Redesigning a helical minibinder against a RadC-like JAB domain

The binder covers a largely greasy helical face of its target, a RadC-like JAB domain-containing protein from Bacteroidota, with lysines along one edge and a loop beside it. The binder is a minibinder of 68 residues. What is called binding here is a computer's prediction, as are the structures; nothing has been measured.

Target sequence: MTASQTASQFKVTEVELVYRNKVHPSERVRINKSEIAYQVLKSTWNENRIGLVEEFKILLLDLRNNCLGISEIASGGMTMVSVDPALIYATALKAKANKIILAHNHPTAHLDPSEADIDLTNKLAQGGEILGLKVVEHIILSSHGYYSMADHGWIP

Starting binder sequence: MSRRRKKLNEEDVELVIEILLVLVEEFGIDDPEDEAFRRVLDRFRRKYGADEEVIRRILEEVERRASQ

Backbone model:
């Protein structure tokens, strides 16, 4: 949809989200471990941007943890990424997902989750339970590694 | 089986409206019978016990915002 900084009689904000799902069903990977989630995210993340810009993406899973796709939810400038819960949920519903893995990068490679990351994860998990969309993981990644919030007990 | 329904509040109604609006505006859905649309409304109805009047008002508000 047309967006954002368009300024006219009908100013329509364009949401800068790119949904790319090119994986054929027979090629879907099953993501049942944090390391596998990281490998999928790292292999699809733009390596020229992972150290420069915060981006927030989601992996969309069915009930058997098969990856249905990856969606770019937000791309911040040089600072904190603003994440819209309604967009996350709508995207997951449209993709017929049952589970969501949250992901974002830290350009500085400091991988510990911030308080904001923890609060966002809890908020999204709570809303997801209402909608039947289980948040099962939040991966924080850099060009050199990752931190699994699920492995460290942060997923409620 | 006994069911407990969460009391409907303004924040939850607004979230549902926003989700449906994204489905309309970003994914081009304008049919309330679309599976994604129905999934949201069915879960909202089940969780909060929203009656047909509440659902109708939600849909009217989505249509109103989408036409802006």
């Amino acid at each position: 949809m047309t967006a954002s900084q368009t300024a006219s009689q009908f100013k329509v904000t364009e949401v800068e989200l790119v949904y790319r799902n090119k994986v054929h069903p027979s090629e879907r990977v099953r993501i049942n471990k944090s390391e596998i989630a990281y490998q999928v995210l790292k292999s699809t993340w733009n390596e020229n941007r992972i150290g420069l810009v915060e981006e927030f993406k989601i992996l969309l899973l069915d009930l058997r943890n098969n990856c249905l796709g990856i969606s770019e939810i937000a791309s911040g400038g040089m600072t904190m990424v603003s994440v819209d819960p309604a967009l996350i949920y709508a995207t997951a519903l449209k993709a017929k997902a049952n589970k969501i893995i949250l992901a974002h990068n830290h350009p500085t490679a400091h991988l510990d989750p911030s308080e904001a990351d923890i609060d966002l994860t809890n908020k999204l998990a709570q809303g997801g339970e209402i909608l039947g969309l289980k948040v099962v993981e939040h991966i924080i990644l850099s060009s050199h590694g990752y931190y699994s919030m699920a492995d460290h007990g942060w997923i409620p | 089986m006994s069911r407990r329904r969460k009391k409907l509040n303004e924040e939850d109604v607004e979230l549902v409206i926003e989700i449906l609006l994204v489905l309309v505006e970003e994914f081009g859905i304008d049919d309330p019978e679309d599976e994604a649309f129905r999934r949201v409304l069915d879960r909202f109805r089940r969780k909060y016990g929203a009656d047909e009047e509440v659902i109708r008002r939600i849909l009217e508000e989505v249509e109103r915002r989408a036409s802006q």

On the target, the covered face includes Ala86, Leu87, Tyr89, Ala90, Thr91, Leu93 and Lys94 on one helix, Ile130 and Leu131 on another, and Lys96, Ala97 and Gly132 in loops. The binder meets it with two helices. Helix 1 lays Leu15, Ile19, Val22, Leu23 and Phe27 along the target's Ala86 to Lys94 stretch. Helix 2 brings Ala36, Arg39, Val40, Arg43, Lys47 and Tyr48 towards Leu93, Ile130, Leu131 and the loops. The starting design is the first current lead. A variant replaces it only if predicted to bind better; otherwise its mutations are dropped.

Problem: Say we engineer p.Lys6Val, p.Leu23Val and p.Glu25Phe into the binder. Gain, loss, or no real change in predicted binding?

Solution: Loss, by prediction. In the lead, only Leu23 of the three touches the target, resting on Ala90 from helix 1; Lys6 and Glu25 have no steady contact. The model finds no reliable placement for the variant, so its new contacts cannot be read. Valine's smaller side chain may fill the space at Ala90 less well, but the three changes cannot be separated.

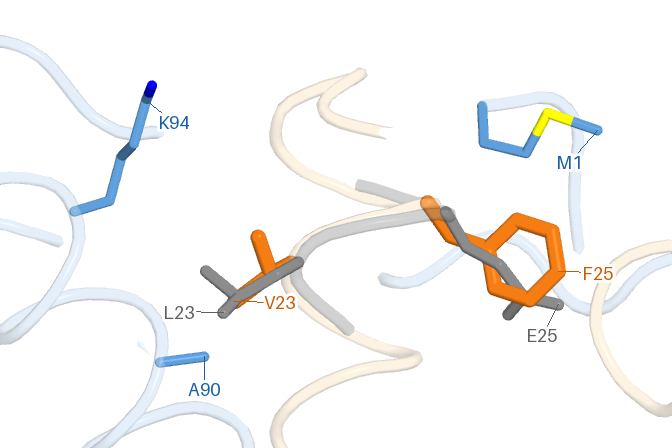
Close-up of p.Leu23Val and p.Glu25Phe laid onto the earlier design's pose, with target residues Met1, Ala90 and Lys94; the old side chains are gray, the new ones orange and the target's blue. These views use one predicted model apiece and draw its polar contacts as dashes; the text goes by what most predictions agree on, which may be fewer bonds.

Problem: Is it correct to say that the p.Ala36Val variant outperforms the current lead in predicted binding?

Solution: Incorrect; it is predicted to underperform. Ala36, on helix 2, sits against the target's Leu93. Valine is also nonpolar and only a little larger, yet the variant has no trustworthy pose. The contacts do not explain why this small addition costs anything.

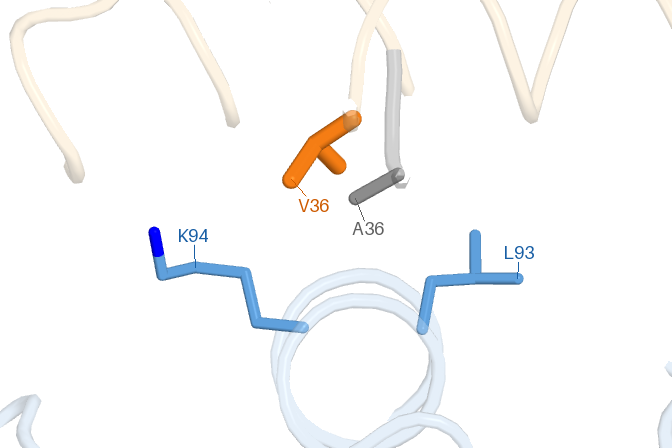
Close-up of p.Ala36Val with target residues Leu93 and Lys94.

Problem: How does the p.Ala36Glu variant compare with the current lead in predicted affinity for the target?

Solution: It falls short of the lead, the model predicts. The same small contact with the target's Leu93 is at stake. Glutamate could in principle attract the nearby lysines, but it also sets a charge beside a greasy leucine, which is a possible reason for the loss. No dependable pose is available to test either idea.

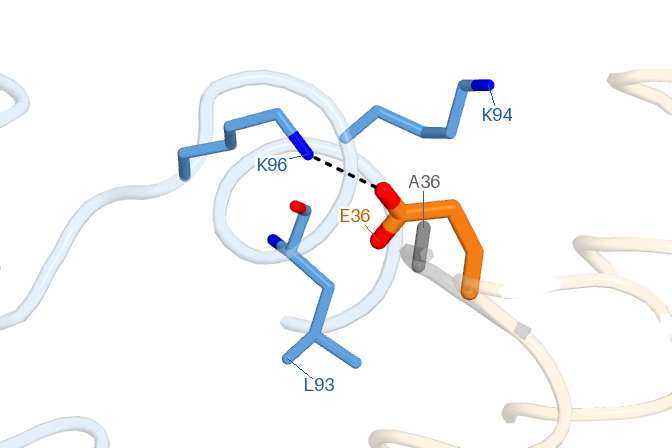
Close-up of p.Ala36Glu with target residues Leu93, Lys94 and Lys96.

Problem: Is p.Arg39Trp deleterious to predicted binding of the target?

Solution: Yes, deleterious by prediction. Arg39, on helix 2, packs against the target's Leu93, and its side chain hydrogen-bonds to the backbone of Ala97 and Gly132. Tryptophan is large and aromatic but lacks arginine's charge and most of its hydrogen-bonding capacity, so losing those bonds is a likely cause. The variant's own pose is too uncertain to confirm it.

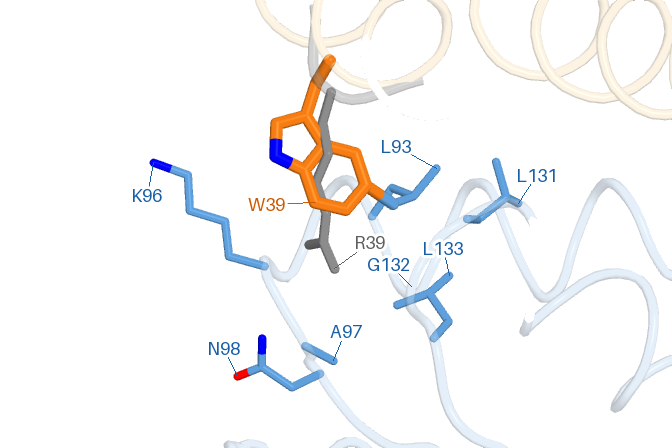
Close-up of p.Arg39Trp with target residues Leu93, Lys96, Ala97, Asn98, Leu131, Gly132 and Leu133.

Problem: With respect to the target, is the variant carrying p.Leu15Ile, p.Glu18Ala and p.Lys47Gln predicted to be an improvement on the current lead?

Solution: No, a large step backward in the prediction. On helix 1, Leu15 packs against the target's Ala86 and Tyr89, while Glu18 lies near Asp84, a like charge. On helix 2, Lys47 rests on Ile130. Removing Glu18's charge should ease a repulsion, so the harm more plausibly comes from the other two mutations, though this variant cannot say which.

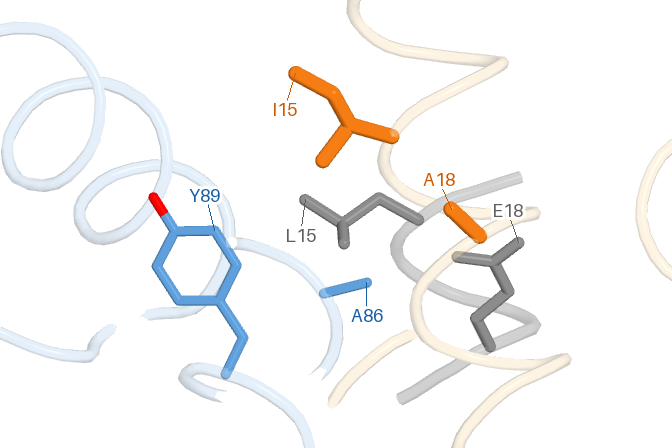
Close-up of p.Leu15Ile and p.Glu18Ala with target residues Ala86 and Tyr89.

Problem: Say we engineer p.Glu25Val, p.Ala36Glu and p.Lys47Arg into the binder. Gain, loss, or no real change in predicted binding?

Solution: Loss, according to the model. Glu25 has no steady contact to lose; Ala36 touches the target's Leu93 and Lys47 touches Ile130. Lys47Arg keeps the positive charge, whereas p.Ala36Glu was already predicted to be harmful alone. It may well contribute here, but the shares of the three remain unknown.

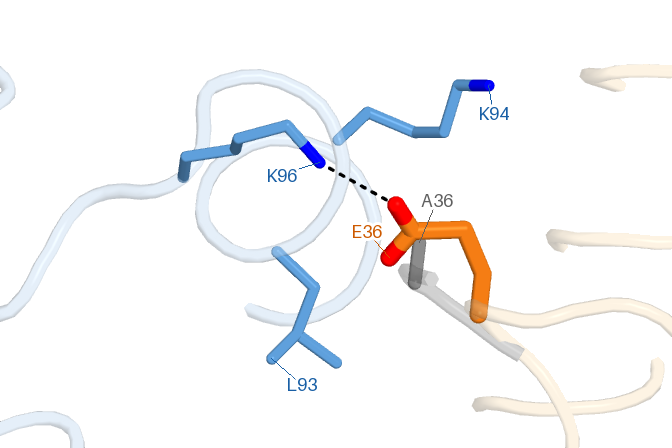
Close-up of p.Ala36Glu, from the triple variant, with target residues Leu93, Lys94 and Lys96.

Problem: Is it correct to say that the variant with p.Val22Leu, p.Glu26Tyr and p.Phe27Gln outperforms the current lead in predicted binding?

Solution: Incorrect; it is predicted to do far worse. All three positions are on helix 1. Val22 packs on the target's Leu87 and Ala90, Phe27 on Ala90, Thr91 and Lys94, and Glu26 on nothing steadily. Swapping phenylalanine for polar glutamine gives up a large greasy surface, a plausible part of the damage, but the mutations came together and the pose is unresolved.

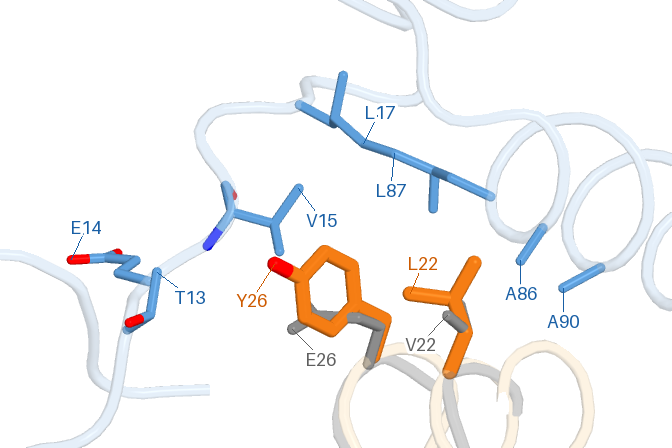
Close-up of p.Val22Leu and p.Glu26Tyr laid onto the earlier design's pose, with target residues Thr13, Glu14, Val15, Leu17, Ala86, Leu87 and Ala90.

Problem: How does the variant with p.Leu15Ile, p.Glu18Pro and p.Asp34Ser compare with the current lead in predicted affinity?

Solution: It is predicted to fall short. Leu15 packs on the target's Ala86 and Tyr89, Glu18 sits near Asp84, and Asp34, in the loop between the helices, forms a salt bridge with Lys94. Serine has no charge to keep that bridge, and proline tends to disrupt helices. Either could matter, and nothing here isolates them.

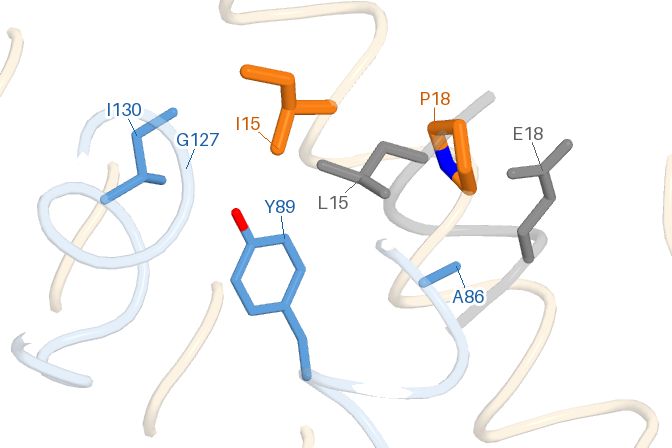
Close-up of p.Leu15Ile and p.Glu18Pro with target residues Ala86, Tyr89, Gly127 and Ile130.

Problem: Is the combination of p.Glu26Met, p.Arg39Lys and p.Val40Phe deleterious to predicted binding?

Solution: Yes, deleterious in the prediction. Glu26 has no steady contact, but Arg39 packs on the target's Leu93 and bonds to the backbone of Ala97 and Gly132, and Val40 also packs on Leu93. Lysine keeps the charge but offers fewer hydrogen bonds, and phenylalanine is much bulkier than valine. Both are candidate causes, not proven ones.

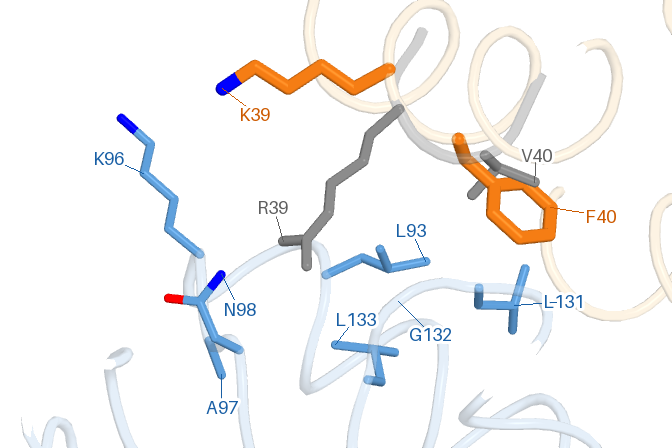
Close-up of p.Arg39Lys and p.Val40Phe laid onto the earlier design's pose, with target residues Leu93, Lys96, Ala97, Asn98, Leu131, Gly132 and Leu133.

Problem: Is the p.Phe27Val variant predicted to be an improvement on the current lead?

Solution: No, a step backward by prediction. Phe27, on helix 1, covers the target's Ala90, Thr91 and the side of Lys94. Valine stays greasy but is much smaller and not aromatic, so it probably covers less of that patch. Here the mutation stands alone, so the predicted loss belongs to it.

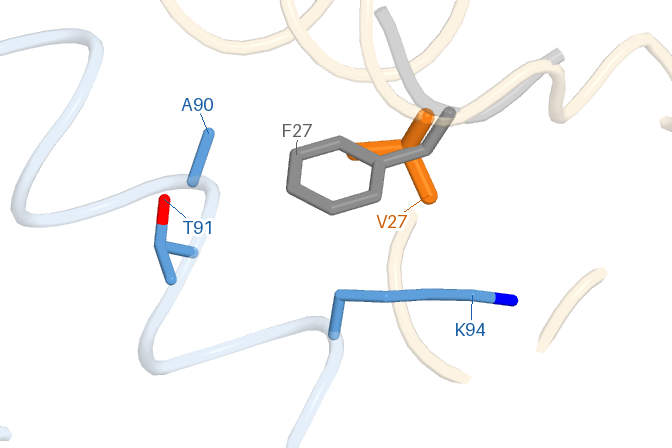
Close-up of p.Phe27Val laid onto the earlier design's pose, with target residues Ala90, Thr91 and Lys94.

Problem: Say we engineer p.Leu15Ile alone into the binder. Gain, loss, or no real change in predicted binding?

Solution: Loss, in the model's estimate. Leu15 packs on the target's Ala86 and Tyr89. Isoleucine has the same size and greasiness and differs only in where it branches, so this spot seems sensitive to side-chain shape. With no settled pose, that remains an inference.

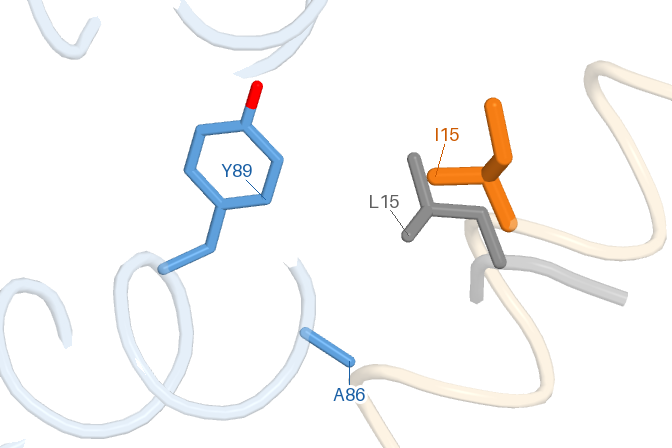
Close-up of p.Leu15Ile with target residues Ala86 and Tyr89.

Problem: Is it correct to say that the variant with p.Lys6Trp, p.Arg39Val and p.Arg43Tyr outperforms the current lead in predicted binding?

Solution: Incorrect; the prediction puts it behind. Lys6 has no steady contact. On helix 2, Arg39 bonds to the backbone of the target's Ala97 and Gly132, and Arg43 to that of Leu131. Two positive charges disappear together, and valine cannot make side-chain hydrogen bonds at all. That probably hurts, though the split between positions is unknown.

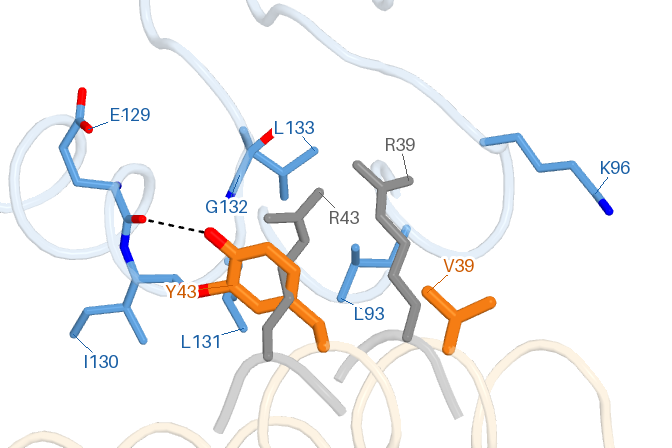
Close-up of p.Arg39Val and p.Arg43Tyr with target residues Leu93, Lys96, Glu129, Ile130, Leu131, Gly132 and Leu133.

Problem: How does the p.Ala36Thr variant compare with the current lead in predicted affinity for the target?

Solution: It is predicted to outperform the lead, and p.Ala36Thr is carried forward. Thr36 packs on the target's Leu93, as alanine did, and now on Lys94 too. Arg39 gains a bond to the backbone of Leu93 but loses its packing there and its bond to Ala97, and Asp34 loses its salt bridge with Lys94. Valine, of similar size, was predicted to fail here, so threonine's polarity may be what helps.

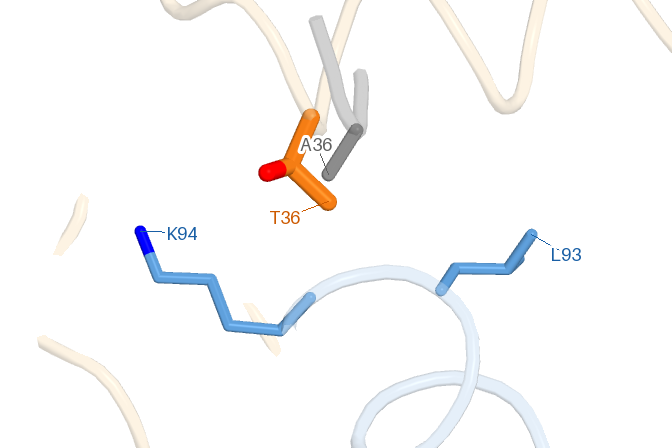
Close-up of p.Ala36Thr with target residues Leu93 and Lys94.

Problem: Is p.Val40Thr deleterious to predicted binding of the target?

Solution: No; it is advantageous, and by a large predicted margin, so it joins the lead. Val40, on helix 2, has only a marginal contact with the target's Leu93, whereas Thr40 packs against it properly. On helix 1, Leu15 also gains contact with Gly127. Threonine is about valine's size but more polar, which may suit this partly greasy spot. These modest changes do not fully account for so large a gain.

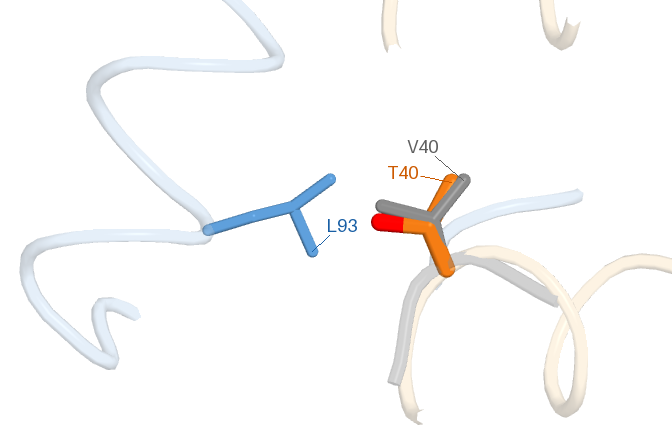
Close-up of p.Val40Thr with target residue Leu93.

Problem: Is the p.Arg43Asn variant predicted to be an improvement on the current lead?

Solution: No, a step backward in the prediction. Arg43 bonds to the backbone of the target's Leu131 and packs on that residue, and Asn43 does both as well. The listed contacts therefore do not explain the loss. Asparagine is shorter and uncharged, so arginine's reach or charge may matter in ways the contacts miss.

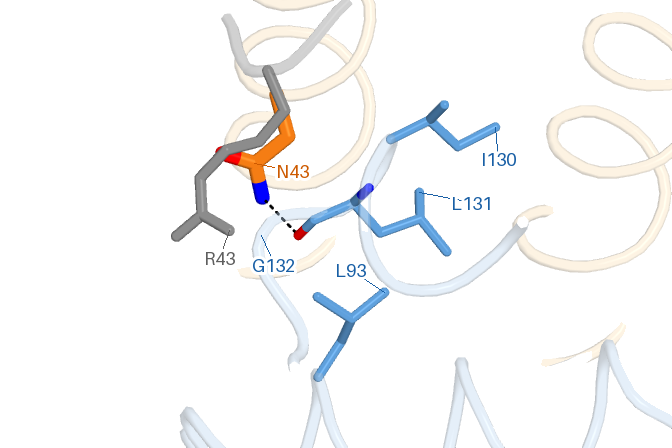
Close-up of p.Arg43Asn with target residues Leu93, Ile130, Leu131 and Gly132.

Problem: Say we engineer p.Arg3Pro, p.Glu25Arg and p.Tyr48Lys into the binder. Gain, loss, or no real change in predicted binding?

Solution: Gain, by prediction, and all three are carried forward. Positions 3 and 25 have no steady contact before or after. Tyr48 had none in the lead, but Lys48 packs on the target's Ile130. Nearby, Leu15 reaches Ile130, Thr40 reaches Leu131 and Arg43 bonds to the backbone of Gly132, while Ile19 loses Leu131. Arg39 is no longer crowded by the like charge of Lys96. Lys48 is the only new side chain with a visible role, but the gain belongs to the trio.

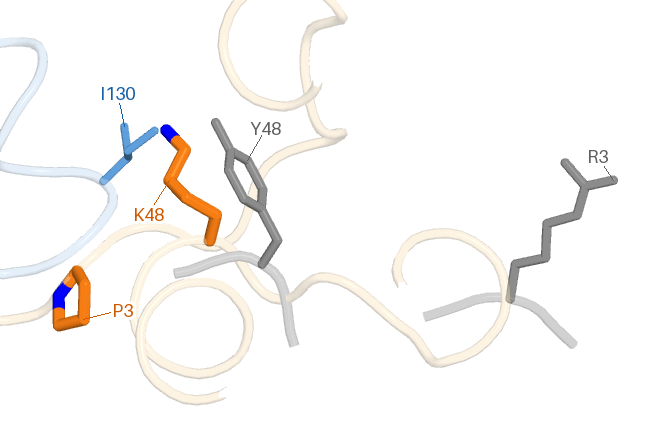
Close-up of p.Arg3Pro and p.Tyr48Lys, the old binder laid onto the new pose, with target residue Ile130.

Problem: Is it correct to say that the p.Asp12Tyr variant outperforms the current lead in predicted binding?

Solution: Incorrect; it is predicted to underperform. Asp12, near the start of helix 1, packs on the target's Ile130, and Tyr12 does too. The differences lie elsewhere: Thr40 and Lys47 both lose Leu131, and Arg39 again comes close to Lys96, a like charge. The bulkier tyrosine may unsettle these neighbors.

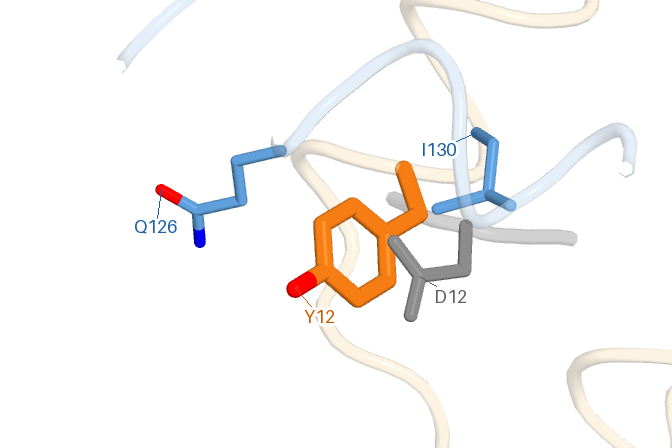
Close-up of p.Asp12Tyr with target residues Gln126 and Ile130.

The overall best is therefore the lead carrying p.Arg3Pro, p.Glu25Arg, p.Ala36Thr, p.Val40Thr and p.Tyr48Lys, predicted to bind far better than the starting design.

Final binder sequence: MSPRRKKLNEEDVELVIEILLVLVREFGIDDPEDETFRRTLDRFRRKKGADEEVIRRILEEVERRASQ

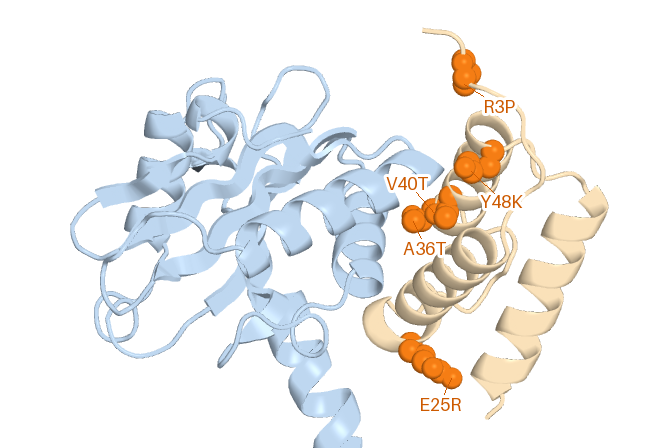
The whole final complex, with the target in pale blue, the binder in pale orange and the side chains that differ from the start as orange spheres.

What does this target want from a binder? On helix 1, the predictions favor a greasy ridge against the target's Ala86 to Lys94 helix. Leucine at 15 and phenylalanine at 27 are the best supported, since isoleucine and valine, respectively, are predicted to be worse on their own. Ile19, Val22 and Leu23 complete the ridge; 19 was never varied, and 22 and 23 changed only in company. Asp12 is better left alone than made tyrosine.

On helix 2, the predictions favor small, polar threonine at 36 and 40, facing Leu93; valine and glutamate fare worse at 36, and phenylalanine at 40 appeared only in a losing combination. Arginine is favored at 39 and 43, where it bonds to the target's backbone around Leu93, Leu131 and Gly132. Tryptophan at 39 and asparagine at 43 are each predicted to cost binding. Lysines at 47 and 48 lie against Ile130, though the evidence for both comes from mixed changes. What to avoid, then, is trimming the greasy ridge, replacing the two arginines, or placing a negative charge at 36.